Q: The target is the dephospho-CoA kinase/protein folding accessory domain-containing protein from Clostridium.

Target sequence: MKTKQVEVLPYDKKWRIEFEKIKNIIVLSLADIIIDVEHVGSTSVEGLASNPVIDIDIVIPTYDCFNILLKKLKKLGYTYEENKSNKDMKIFKYVGNTNLMDHNLFICSRKSKELKRHLAFKAYLKENKDSLNKYNNIKLEAANLYPNNIETYIKLKSEYVKEIYKKLNLL

Starting binder: MINFSREEIIYLIKSLLDYLSPEIVEANLEKAYNLPLPELKKAWKELRKIFTEAVIEVVKANQ

Predicted complex (target, then binder):
């Protein structure tokens, strides 16, 4: 989302197609450095409303290759979000202004706690329709009540995400 | 390090050549089928490098 306005769209099956386009570029360009590419976040769960940004976890063996990866990603149209990154996950935003949908890359080592959380959360929502419906309702209600307050929207949806992480022993 | 099988390499070489230079696909596939696996992997790495440079140039053109 590039403005303070909250944008939540119904699930769009084109999001899977858009992810595959991005994955193909990532895999072909970075196969010698990375070990896996995972579609994560709300756009990866069928039936889940989402802001229209693809979230992608890229798995690397260790962070020893991070400086090489940083250089390559910058050339491919990514900017490093250092202020949002930590030791467990490095975040890049796509700014290439090409025909690719807006997306973020989350660089994770194989042992990343954030990677584990992302995959477990995705799996949980795919298998638990009541929780998926509740998350949809929380997003839509928050977007309706706070359509111009992205911070409050994020806070409200994040409270539910934390609740799920707690159920999964992933806090 | 994503590992590609021989079959995946040949399939992906065809797909990239169809996109980049369709007029040379048949000749290059014939070469690929006849290469020992180490040489095929080397050629595949070079083709991915060419693809990556093409992506980089598209990104530059749109900045």
């Amino acid at each position: 989302m590039k403005t303070k306005q909250v944008e939540v769209l119904p699930y769009d099956k084109k999001w899977r197609i858009e992810f595959e386009k991005i994955k193909n570029i990532i895999v072909l360009s970075l196969a010698d450095i990375i070990i896996d590419v995972e579609h994560v976040g709300s756009t990866s769960v069928e039936g889940l409303a989402s802001n229209p940004v693809i979230d992608i976890d890229i798995v690397i063996p260790t962070y020893d290759c991070f400086n090489i990866l940083l250089k390559k990603l910058k050339k491919l149209g990514y900017t490093y979000e250092e202020n949002k990154s930590n030791k467990d996950m490095k975040i890049f935003k796509y700014v290439g202004n090409t025909n690719l949908m807006d997306h973020n890359l989350f660089i994770c080592s194989r042992k990343s706690k954030e990677l584990k959380r992302h995959l477990a959360f995705k799996a949980y929502l795919k298998e638990n329709k009541d929780s998926l419906n509740k998350y949809n309702n929380i997003k839509l209600e928050a977007a309706n009540l706070y359509p111009n307050n992205i911070e409050t929207y994020i806070k409200l949806k994040s409270e539910y995400v934390k609740e799920i992480y707690k159920k999964l022993n992933l806090l | 390090m994503i590992n590609f099988s021989r079959e995946e390499i040949i399939y992906l070489i065809k797909s990239l050549l169809d996109y980049l230079s369709p007029e040379i696909v048949e000749a290059n596939l014939e070469k690929a089928y006849n290469l020992p696996l180490p040489e095929l992997k080397k050629a595949w790495k070079e083709l991915r490098k060419i693809f990556t440079e093409a992506v980089i140039e598209v990104v530059k053109a749109n900045q």

All structures and binding effects discussed here are computed, with none measured in a laboratory.

How does the binder fare with Thr52Gln, in its third helix?

A: It ranks far lower than the starting design, which remains the parent, the best design so far. Binder Thr52 rests against target Ser29 and hydrogen-bonds to it. With glutamine, no reliable binding arrangement emerges. Glutamine can also form hydrogen bonds, but it may be too long for such a close partner.

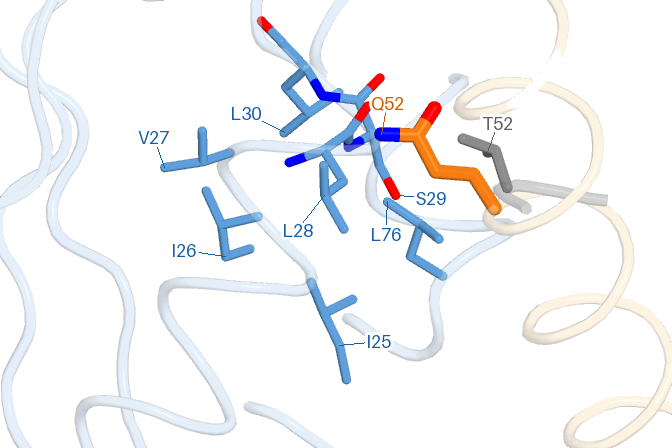
Thr52Gln is laid onto the parent's pose near target Ile25, Leu28 and Ser29, with the old side chain gray, the new one orange and target residues blue. The close-ups each come from a single predicted structure, whose polar contacts are dashed; the text counts only contacts that most of the models share.

Q: What about Trp44Phe/Val58Lys, both in helix 3?

A: The modelled interface improves, and this variant becomes the parent. Phe44 keeps tryptophan's contact with target Leu28 using a smaller ring, while the longer Lys58 lies against target Thr98, which valine only grazes. Binder Leu12 also reaches Leu28. Binder Met1 gains contact with target Ile35 and trades its packing on target Asp32 for a backbone hydrogen bond. Either replacement, or both, could account for the gain.

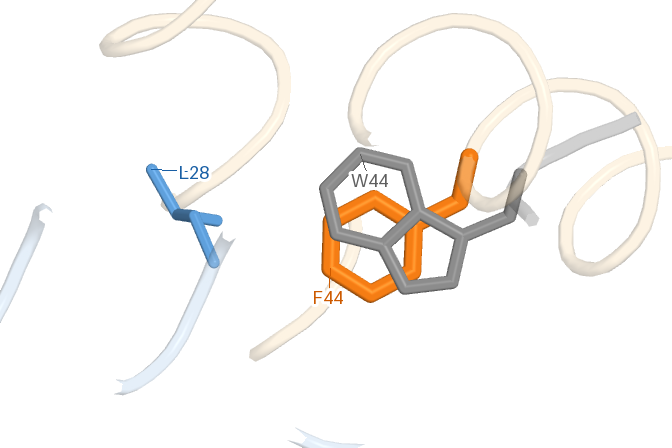
Trp44Phe is shown beside target Leu28.

Q: Does Val25Ile, in helix 2, change anything?

A: The ranking is essentially unchanged, so the parent stays. Neither valine nor the slightly larger isoleucine makes lasting contact with the target.

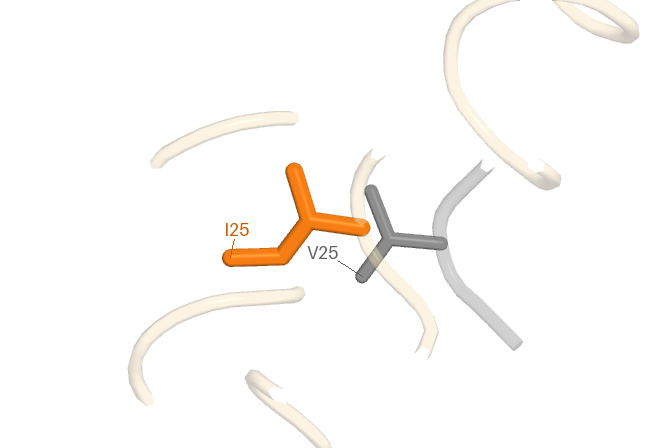
Val25Ile is shown with no target residue near enough to draw.

Q: And Val55Asp, in helix 3?

A: It is predicted to destabilize the complex severely and is dropped. Val55 sits against target Ile25 and Leu76, both hydrophobic, whereas the aspartate variant cannot be placed with confidence. The likely reason is the cost of stripping water from a charged group to bury it between nonpolar side chains.

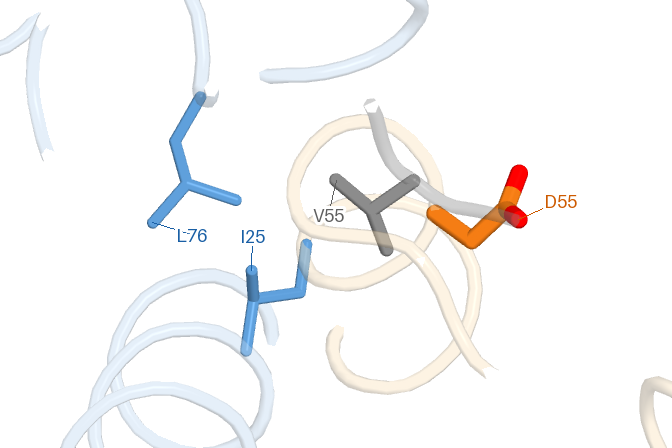
Val55Asp is overlaid on the parent's pose beside target Ile25 and Leu76.

Q: What happens with Phe51Trp/Val59Leu, along the same helix?

A: Predicted affinity is much lower, and the parent is kept. Phe51 covers target Ile25 and Leu28, and Val59 fits against target Leu76 and Gly77. The variant has no dependable pose from which to read new contacts. Both replacements add hydrophobic bulk, so crowding is plausible, but neither can be singled out.

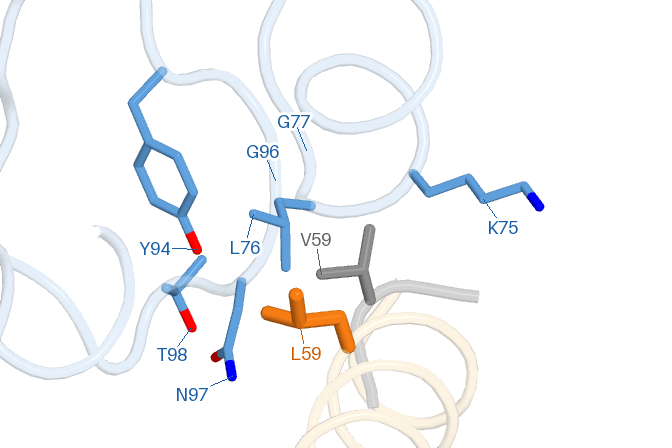
Val59Leu appears with target residues including Leu76, Gly77 and Asn97.

Q: How does Met1His/Arg48Trp do, changing the N-terminus and helix 3?

A: It ranks far worse and is not carried forward. In the parent, Met1 makes backbone hydrogen bonds with target Ala31 and Asp32 and touches Ile35 and Pro61, while binder Arg48 lies on target Leu28 and forms a salt bridge with Asp32. The variant sits differently: His1 has no stable contact, and Trp48 meets target Glu20, Lys21 and Asn24, hydrogen-bonding to the last. Losing the salt bridge may help release the original pose, though His1 could also contribute.

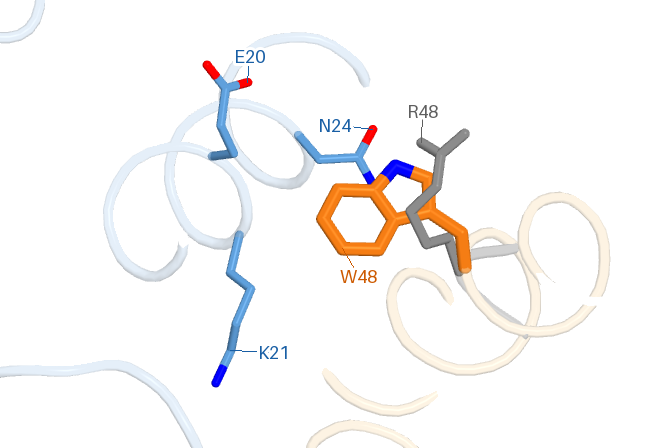
Arg48Trp is shown near target Glu20, Lys21 and Asn24, with the parent laid onto the new pose.

Q: What does Thr52Asn/Val59Tyr do in helix 3?

A: The modelled interface deteriorates sharply, leaving the parent in place. No trustworthy arrangement replaces the one in which Thr52 bonds to target Ser29 and Val59 meets target Leu76 and Gly77. Asparagine may miss threonine's hydrogen-bond geometry, and tyrosine may be too large, but their effects cannot be separated.

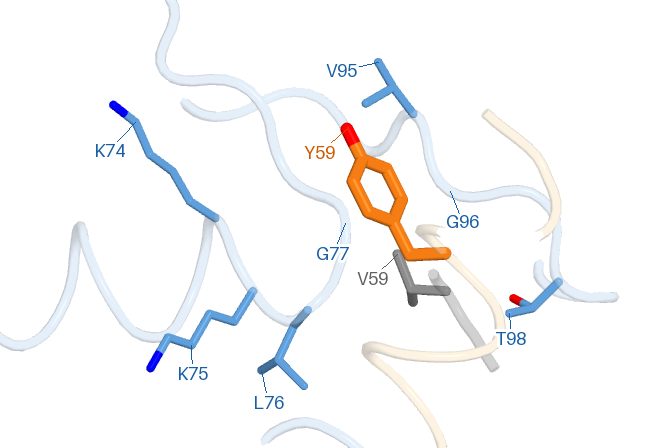
Val59Tyr is drawn with target residues including Lys75, Leu76 and Gly77.

Q: How about Leu16Met, in helix 1?

A: This variant ranks higher and becomes the parent. Both side chains touch target Leu28, but unbranched, flexible methionine may fit it more comfortably. Elsewhere, binder Tyr11 gains a hydrogen bond to target Asn24, and binder Met1 loses its backbone bond to target Asp32, so the benefit need not be purely local.

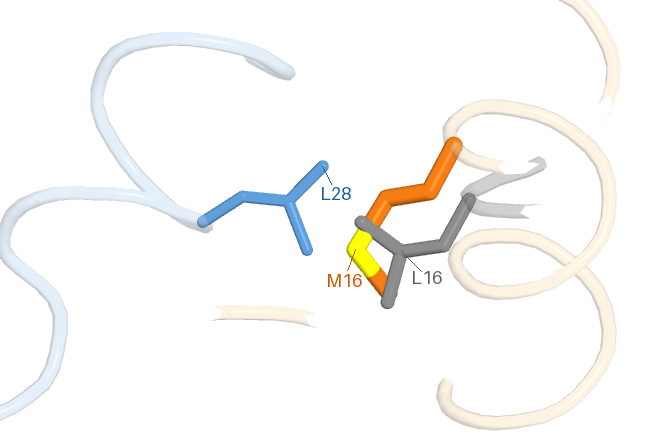
Leu16Met is shown next to target Leu28.

Q: What comes of Ile2Thr/Val59Asn, in the N-terminal loop and helix 3?

A: It ranks much lower, so neither replacement is kept. Ile2 nestles against target Val27, Ile34 and Ile35 and makes a backbone hydrogen bond with Ala31; Thr2 holds none of these contacts. Asn59 exchanges valine's packing for hydrogen bonds to the backbone of target Leu76 and Asn97. Binder Asn62 loses its own bond to Asn97, and binder Met1 leaves target Pro61, although binder Tyr11 gains packing on target Asn24. The new polar bonds apparently cannot repay the combined loss of hydrophobic contact.

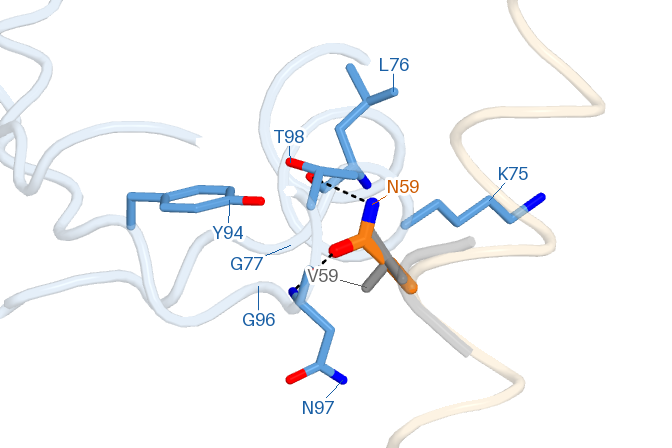
Val59Asn appears among target residues including Leu76, Gly77 and Asn97.

Q: And Leu17Lys, in helix 1?

A: Predicted affinity is higher, making this the new parent. Neither leucine nor lysine steadily touches the target here, so direct contacts do not explain the result. Binder Ile2 gains packing on target Ala31, and binder Tyr11 and Ser15 on target Asn24, which suggests an indirect effect on how the binder settles.

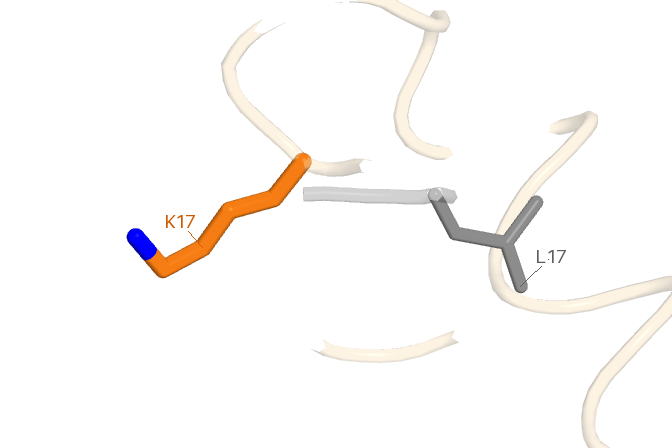
Leu17Lys is shown without target residues, as none lies close enough.

Q: Where does Tyr11Asn/Tyr19Asn rank, changing helix 1 and the loop after it?

A: It ranks about level with the parent, which is retained. Tyr11 touches and hydrogen-bonds to target Asn24, and Tyr19 leans on target Ile25. Neither asparagine keeps a steady contact, so these tyrosine interactions seem dispensable. A visible contact does not always add much to predicted affinity.

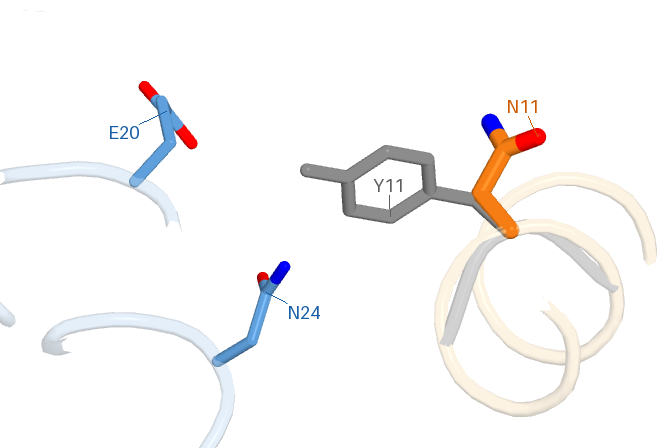
Tyr11Asn is shown near target Glu20 and Asn24.

Q: What is the effect of Phe44Leu, in helix 3?

A: Predicted affinity hardly moves, and Phe44 stays. Leucine gives up the ring's contact with target Leu28. Several other binder residues surround Leu28, which may be why this loss is tolerated.

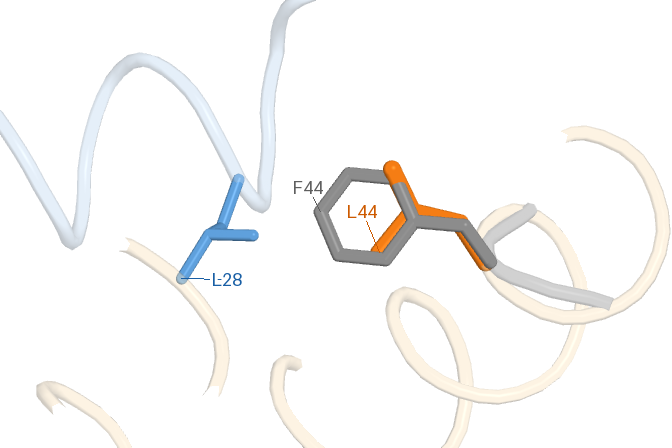
Phe44Leu is drawn beside target Leu28.

Q: How does Ser15Leu/Phe51Val compare, in helices 1 and 3?

A: The pair is predicted to destabilize the complex greatly and is set aside. Leu15 touches target Asn24 as serine does, but Val51 only brushes target Leu28, where phenylalanine covers both Leu28 and Ile25. Binder Tyr11 also loses target Asn24, and the N-terminal contacts rearrange, adding backbone bonds to target Ile34. A gap left by the missing ring is a plausible cause, though an effect of Leu15 cannot be excluded.

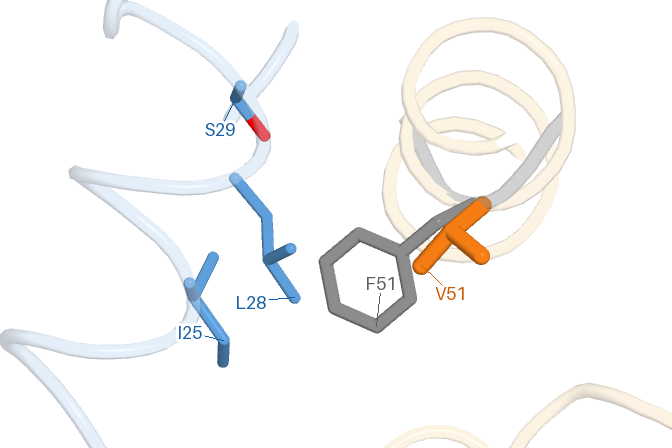
Phe51Val is shown with target Ile25, Leu28 and Ser29.

Q: What about Glu46Ile, in helix 3?

A: The modelled interface is about as good as before, and the parent stands. Neither side chain engages the target consistently. Binder Met1 gains a backbone hydrogen bond with target Ile34, without evident benefit.

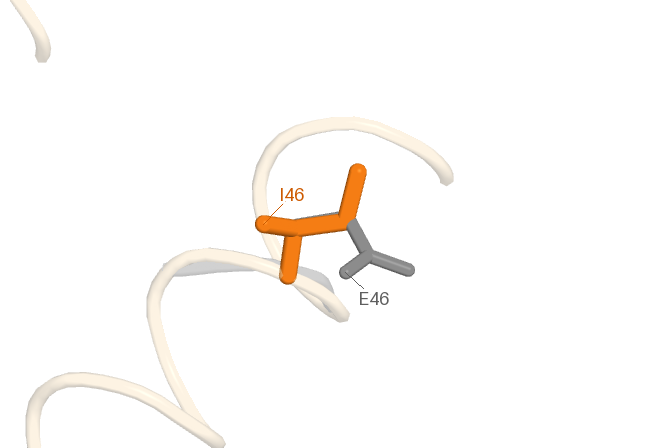
Glu46Ile appears with no target residue in drawing range.

Q: And Ile50Glu, a turn further along?

A: It ranks neither better nor worse, so Ile50 is kept. Although next to Phe51 in the binder's sequence, this position has no lasting target contact with either side chain. Consecutive helix residues point in different directions, which probably lets it accept a charge.

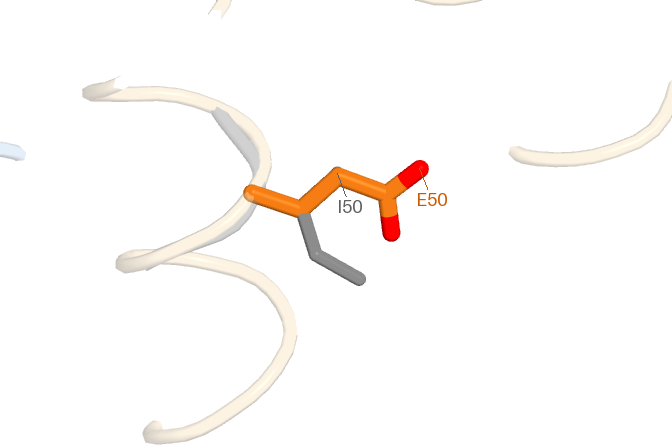
Ile50Glu is shown with no target residue close enough to include.

Q: How does Arg48Leu fare, also in helix 3?

A: It ranks far lower, and arginine stays. Arg48 lies along target Leu28, hydrogen-bonds to its backbone and pairs with the charge of target Asp32. Leucine can make neither polar interaction and instead touches target Asn24 in a shifted pose. Binder Phe4 now meets target Glu20, and binder Glu8 forms a salt bridge with target Arg16, but binder Met1 loses target Ala31, Ile35 and Pro61. This single replacement suggests that arginine holds the binder in register.

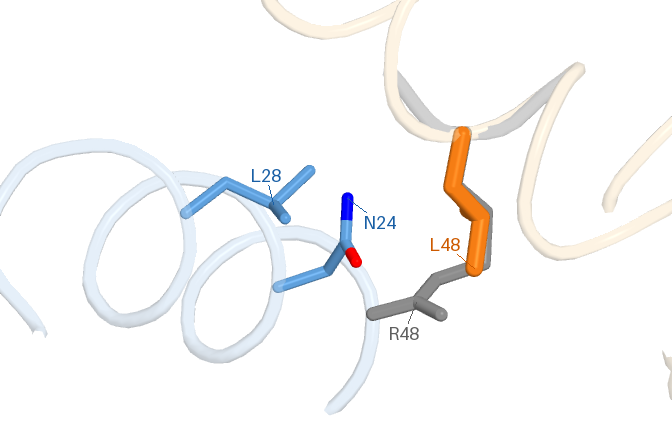
Arg48Leu is shown near target Asn24 and Leu28, with the parent laid onto the new pose.

Q: What happens with Arg48Trp/Ile56Gln, in that same helix?

A: Predicted affinity falls steeply, and the parent is unchanged. The variant yields no convincing pose. Tryptophan cannot reproduce arginine's salt bridge to target Asp32, and glutamine puts a polar group where Ile56 rests on target Lys75. The result fits the other losses of Arg48, but leaves the effect of Ile56Gln alone unknown.

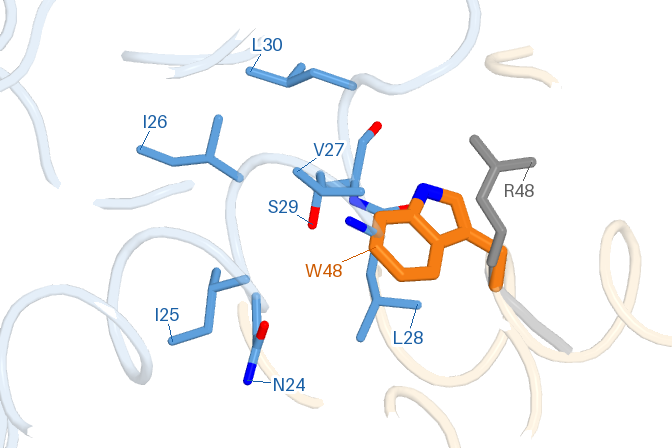
Arg48Trp is overlaid on the parent's pose near target residues including Asn24, Leu28 and Ser29.

Q: Which design ranks best overall?

A: The one carrying Leu16Met/Leu17Lys/Trp44Phe/Val58Lys. It ranks far higher than the starting binder, and its interface is predicted with confidence.

Final binder: MINFSREEIIYLIKSMKDYLSPEIVEANLEKAYNLPLPELKKAFKELRKIFTEAVIEKVKANQ

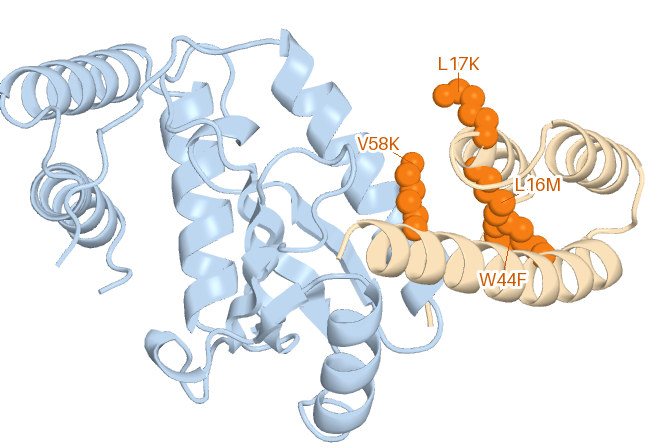
The whole final complex is shown with the target pale blue, the binder pale orange and the side chains that differ from the start as orange spheres.

Q: What does this target want from a binder?

A: The predictions favor close hydrophobic cover over target Ile25, Leu28 and Leu76. On the binder, that means phenylalanine at 51, compact nonpolar valines at 55 and 59, and methionine in preference to leucine at 16. The N-terminal loop adds backbone hydrogen bonds and sets a hydrophobic Ile2 against target Val27, Ile34 and Ile35. The evidence for binder positions 2, 51 and 59 comes only from paired replacements.

They also favor two precise polar contacts: a long, positive Arg48 reaching target Asp32 and the Leu28 backbone, and a short, hydroxyl-bearing Thr52 meeting target Ser29. Lysine is preferred to leucine at binder position 17, apparently indirectly, while positions 11, 19, 25, 44, 46 and 50 tolerate the replacements tried.

The changes to avoid, by these predictions, are removing Arg48, putting an amide side chain at 52 and placing a negative charge at 55. Resizing Phe51, enlarging Val59, or making positions 2 and 59 polar also looks unfavorable.